How does a nanobody grip a surface where greasy side chains, charged groups and exposed backbone lie side by side? It must cover the nonpolar patches while giving any buried polar group a partner to replace water. The surface here belongs to a SET domain-containing protein from Menderavirus.

Target: MNDPFYIQKSEVHGRGCFAARKILTGEMIRVAVILVQRDTDSDHLFPWDRENKSICLSAVSLCNSSEKPNLKIIEVNKEHLTKTFRATRDIEPGEEIFLKYRI

Starting nanobody: QVQLVESGGGLVQAGGSLRLSCTASGRIDDNYVMAWFRQAPGKERDRVSAIAWSDGSTWYHDSVKGRFTISRDNAKNTVYLQMNSLKPEDTAVYYCAAFDTTYRLFKEAKEYWGQGTQVTVSS

Predicted starting complex, target first:
Amino acid sequence: MNDPFYIQKSEVHGRGCFAARKILTGEMIRVAVILVQRDTDSDHLFPWDRENKSICLSAVSLCNSSEKPNLKIIEVNKEHLTKTFRATRDIEPGEEIFLKYRI
Amino acid sequence: QVQLVESGGGLVQAGGSLRLSCTASGRIDDNYVMAWFRQAPGKERDRVSAIAWSDGSTWYHDSVKGRFTISRDNAKNTVYLQMNSLKPEDTAVYYCAAFDTTYRLFKEAKEYWGQGTQVTVSS
């Protein structure tokens, strides 16, 4: 199952995550994750629990941060090892995807 | 695996129109996003417009919205950029690009670029 994201050079910083098609406001996109040990050295790790961090099997792992994100995490499913993202507005193909990372 | 050839550039007076064409050799399928970029002298290459091959949806940079239209002809593997109400600020080399968005763990989309076509808009 192909999710609607791809990796490309970002105009904002480094690499970024981009829409491969139009994503409608409110559309939910579920991606699989894999768990790795907390001390794994990688830039693509997201919080999971005390023992593990997670890697999304998706370009969404490389989203840049913005104070006006167009995508939000709305669910983490620990039984099925997935994360679900929701678009906060229409996103067009070739448009960069942003999350808001918490410090 | 994909070669892109642009055409349609040239010299035009402000307020005029041009139509750029970009023909792809090789297979373009639903995993592709096709796009137009432009680069003015001394500036970075900027994204102008994009079209998703999967559903035909389009994106436009705010500076060209309402003036430029991207379209495609699937049978000819061709993408067009209709540029109306041209301004001197639109003067640039215009590049066609194709992005194979098939996800490969943490790898950038494979990208293919044309050689570019000059568009010059005179006052």

Every structure and binding outcome below is computed, and none is measured. Numbering runs sequentially along each chain rather than by an antibody scheme.

Trial 1. In the binder, V33 of CDR1 touches target A20, and F99 of CDR3 lies against target Y6 and Q8. What does V33→I/F99→I do?

Prediction: A gain, making this the current lead. I33 reaches target Y6 and P93 as well as A20, while I99 keeps Y6. Binder E111 gains a hydrogen bond to target Q8, and binder Y103 slips off target L57. The extra carbon at 33 may fill a nonpolar gap, but neither mutation is tested alone.

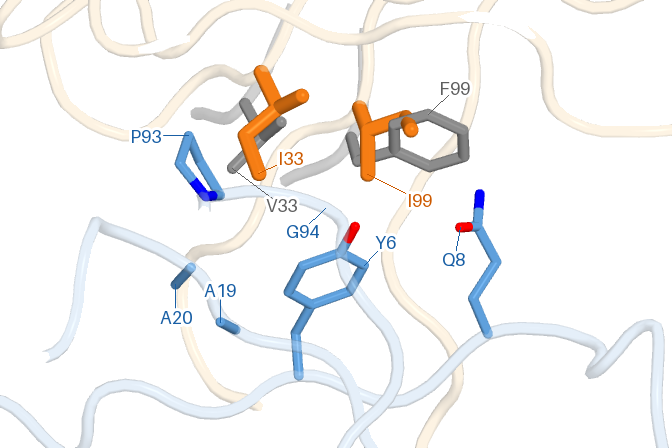
V33→I/F99→I near target Y6, Q8, A20 and P93, with old side chains gray, new ones orange and target residues blue. Each close-up shows one of several predicted models, with close polar atoms joined by dashes; a bond that most other predictions lack is treated as absent in the text.

Trial 2. Binder T101, in CDR3, rests on target Y6 and A20. What follows from T101→A?

Prediction: No clear change, so T101 stays. Alanine keeps both contacts, suggesting that the hydroxyl adds little.

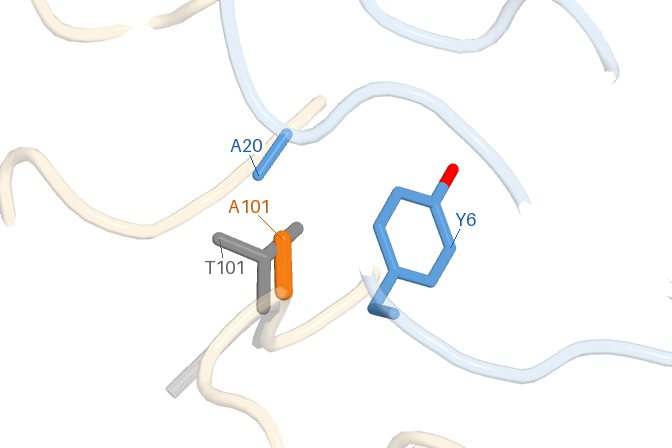
T101→A beside target Y6 and A20.

Trial 3. Binder A52, in CDR2, sits against target P93. How does A52→G fare?

Prediction: It outperforms the current lead in silico and replaces it. Glycine only grazes P93, so contacts do not explain the gain. Removing the methyl may let the loop settle more comfortably.

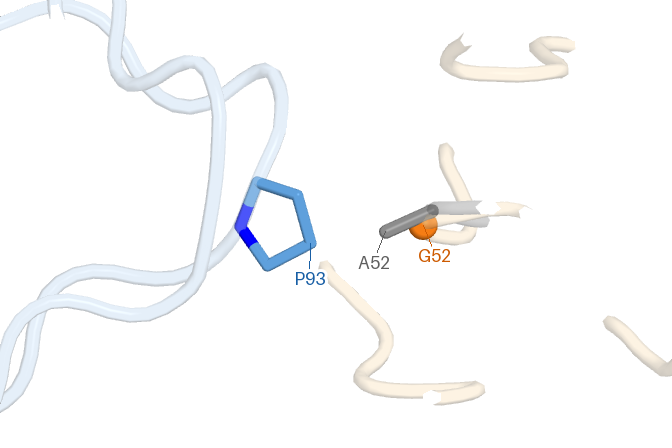
A52→G beside target P93.

Trial 4. Binder S57, in CDR2, touches target K22 and P93. Binder F106, in CDR3, meets target I55, and its backbone hydrogen-bonds to target R15. What about S57→H/F106→W?

Prediction: The predicted effect is positive, and both mutations carry forward. H57 has the same partners as serine. W106 retains the old contacts, reaches target L57 and hydrogen-bonds to the backbone of target C56. An indole offers both a broad face and an NH donor, which plausibly suits this patch, although H57 may contribute too.

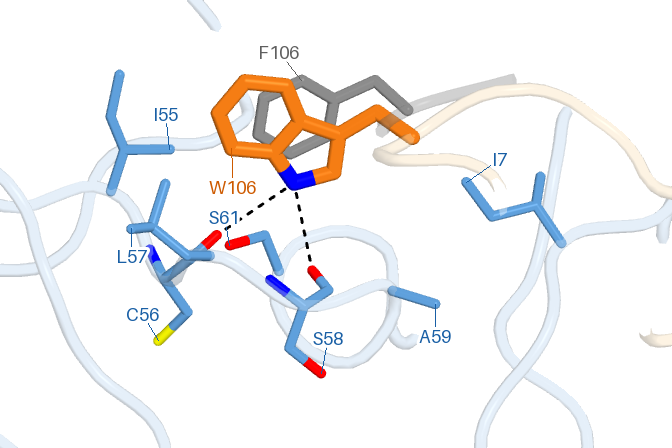
F106→W among target I55, C56, L57 and S58.

Trial 5. Binder T58, in CDR2, skims target E92, while E108, in CDR3, lies against target I7 and R15. What comes of T58→R/E108→L?

Prediction: A tie, and neither is kept. R58 stays at the margin of E92, with no salt bridge. L108 adds target Q8, but binder W106 loses target L57, so small effects may cancel.

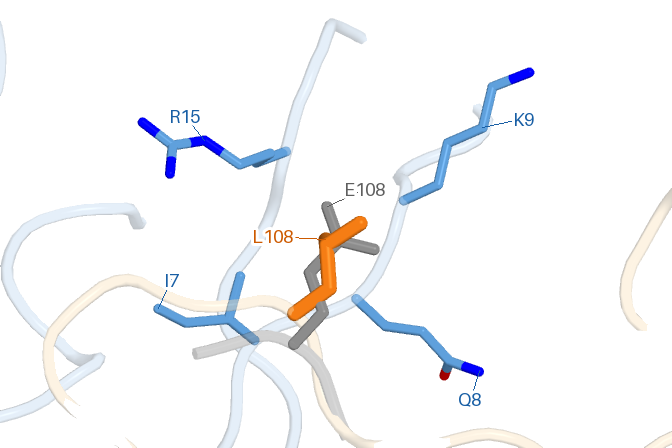
E108→L near target I7, Q8 and R15.

Trial 6. In the current lead, I99 touches target Y6 and Q8, and E108 touches target I7 and R15. What does I99→F/E108→P do?

Prediction: A large predicted loss, with no reliable placement of the binder. The starting design accommodates F99, so suspicion falls on proline, which could distort the backbone where binder A109 hydrogen-bonds to target I7. The pair leaves this unproven.

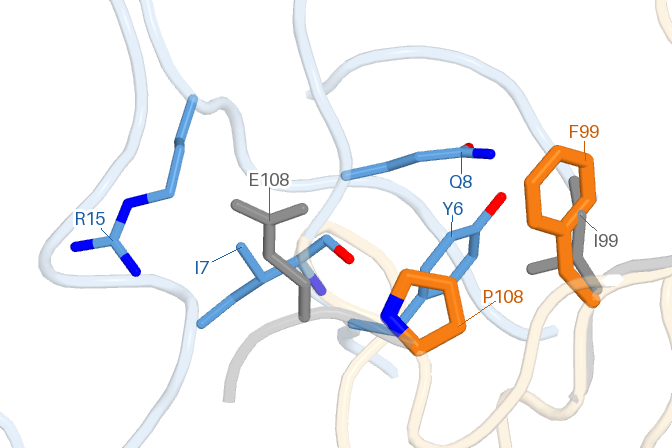
I99→F/E108→P laid onto the earlier pose, near target Y6, I7, Q8 and R15.

Trial 7. Binder T101 still contacts target Y6 and A20. How does T101→V compare?

Prediction: About level, so threonine remains. The similarly shaped valine holds both contacts, though binder W106 loses its backbone hydrogen bond to target R15. As with alanine, a small side chain seems sufficient.

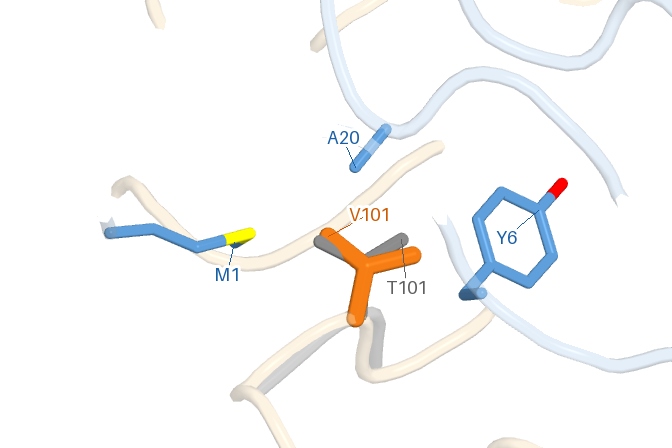
T101→V near target M1, Y6 and A20.

Trial 8. Binder I99 lies against target Y6 and Q8. What is the effect of I99→D?

Prediction: It is expected to hurt badly, and no dependable complex emerges. Aspartate probably sacrifices nonpolar packing on the Y6 ring while bringing a charge that is costly to take out of water.

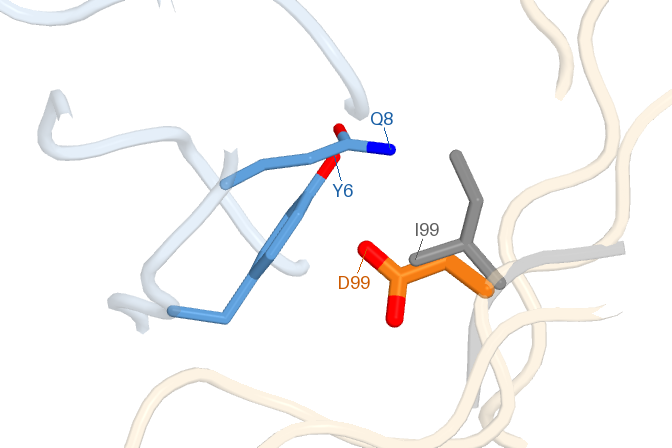
I99→D laid onto the earlier pose, beside target Y6 and Q8.

Trial 9. Binder I99 covers target Y6 and Q8, and E111, also in CDR3, touches and hydrogen-bonds to that same Q8. What happens with I99→G/E111→Y?

Prediction: The variant severely underperforms in silico, and its position on the target is uncertain. Glycine removes a packing side chain and tyrosine may disrupt the hydrogen bond. Either could be responsible.

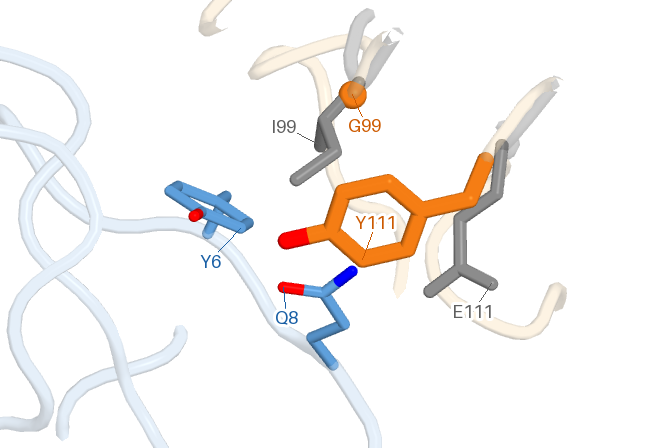
I99→G/E111→Y laid onto the earlier pose, beside target Y6 and Q8.

Trial 10. Binder L105, in CDR3, leans on target L57. What does L105→F bring?

Prediction: Essentially no difference, and leucine stays. The ring keeps L57 and adds target M1, but binder W106 loses its own contact with L57, perhaps an even trade.

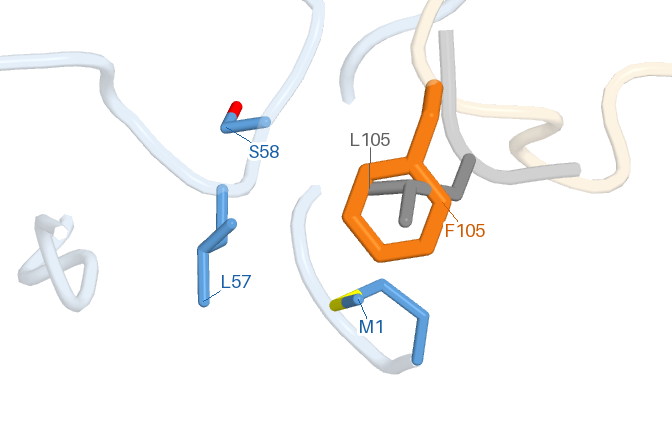
L105→F near target M1, L57 and S58.

Trial 11. Binder T58 brushes target E92, and its CDR2 neighbor W59 lies across target E92 and E95. How does T58→Q/W59→E fare?

Prediction: The predicted effect is strongly negative, with no trustworthy bound structure. Position 58 accepts arginine in trial 5, so the likelier cause is replacing a broad ring with a carboxylate beside two glutamates.

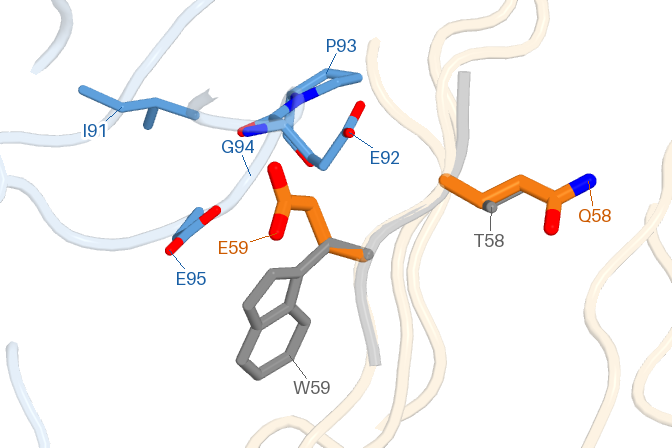
T58→Q/W59→E laid onto the earlier pose, near target E92, P93 and E95.

Trial 12. Binder I99 contacts target Y6 and Q8, while Y103, in CDR3, hardly reaches target L57. What results from I99→L/Y103→K?

Prediction: A large predicted loss, without a credible binding geometry. Leucine branches differently from isoleucine and lysine adds a charge, but their effects cannot be separated.

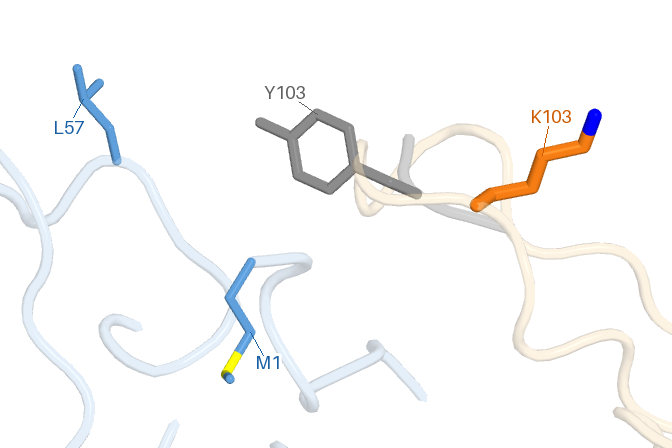
Y103→K near target M1 and L57.

Trial 13. Binder Y103 makes only glancing contact with target L57. What about Y103→N?

Prediction: It is expected to help and joins the current lead. N103 merely grazes target D3, but binder W106 now also contacts target L62. The benefit may be indirect, with a smaller residue letting the loop seat its tryptophan better.

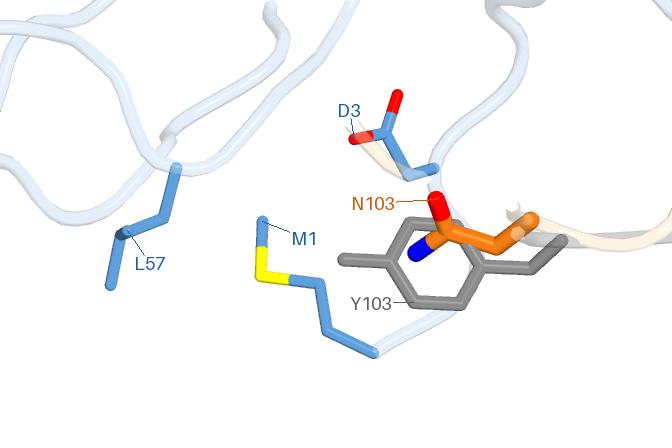
Y103→N near target M1, D3 and L57.

Trial 14. Binder G52 lightly meets target P93, and K107, in CDR3, skims target I7. What does G52→F/K107→A do?

Prediction: It falls far behind in silico, and the binder cannot be placed with confidence. Crowding by phenylalanine would fit the preference for glycine over alanine at 52, though losing the lysine may also matter.

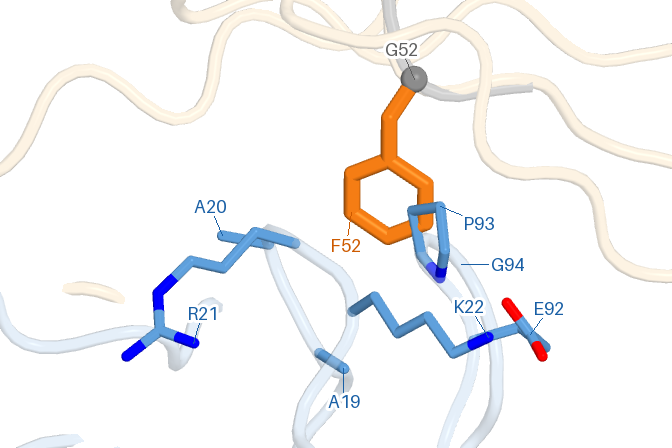
G52→F laid onto the earlier pose, near target A20, R21, K22 and P93.

Trial 15. Binder E108 rests against target I7 and R15. How does E108→N compare?

Prediction: The effect is neutral, so glutamate stays. Asparagine exchanges that packing for a hydrogen bond to R15, suggesting that a negative charge is dispensable here.

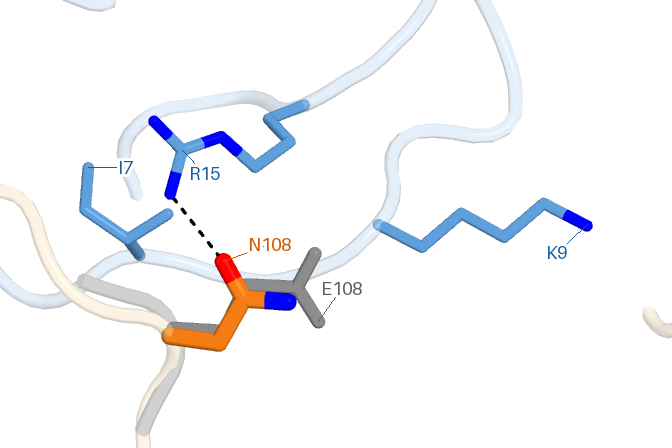
E108→N near target I7, K9 and R15.

Trial 16. Binder A50, in CDR2, just reaches target P93 and G94, while binder L105 lies on target L57 and S58. What follows from A50→L/L105→G?

Prediction: A large predicted loss. L50 gains no real contact, and G105 leaves its partners, only brushing target I7. In the binder framework, R47 loses a hydrogen bond to the backbone of target K9, and D46 approaches the like-charged target E11. Lost packing and a looser CDR3 are plausible causes, but bulk at 50 is not excluded.

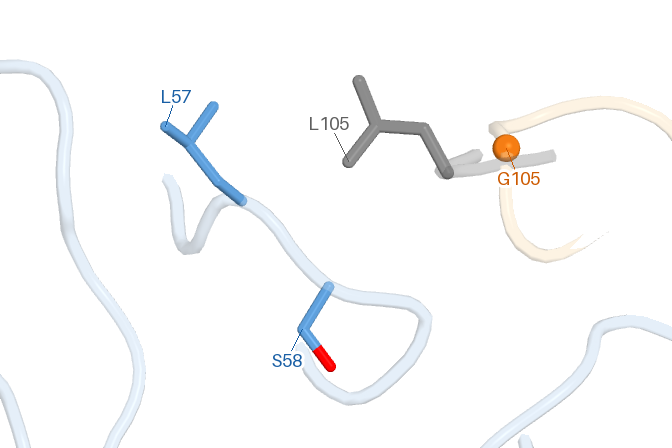
L105→G beside target L57 and S58.

The best design overall comes from trial 13 and carries V33→I/A52→G/S57→H/F99→I/Y103→N/F106→W. It far outperforms the start in silico, with a confidently predicted interface.

Final nanobody: QVQLVESGGGLVQAGGSLRLSCTASGRIDDNYIMAWFRQAPGKERDRVSAIGWSDGHTWYHDSVKGRFTISRDNAKNTVYLQMNSLKPEDTAVYYCAAIDTTNRLWKEAKEYWGQGTQVTVSS

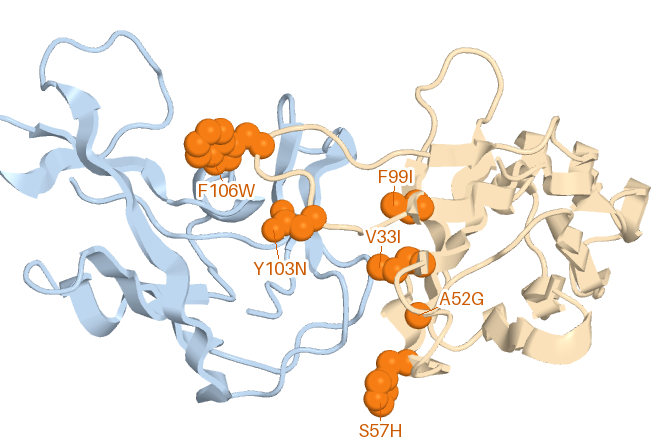
The final complex, with the target pale blue, the binder pale orange and side chains that differ from the start as orange spheres.

For this target, the predictions favor branched nonpolar side chains around target Y6, supplied by binder I33 and I99. They also favor tryptophan at binder 106, which covers target I55, L57 and L62 and hydrogen-bonds to the backbone of target C56 and S58, with binder L105 alongside. Binder H57 and W59 lay rings against target K22 and the E92 to E95 loop. Most of these assignments rest on paired mutations. Polar contacts complete the modelled interface: binder A109 pairs with the backbone of target I7, binder E111 and R47 hydrogen-bond to target Q8, and R47 forms a salt bridge with target E11.

Within the binder, the predictions prefer glycine at 52 and asparagine at 103, and they allow some variety at 101 and 108. They argue directly against aspartate at 99. With less certainty, they warn against bulk at 50 or 52, an acid at 59, glycine at 99 or 105, proline at 108, and leucine at 99 combined with lysine at 103.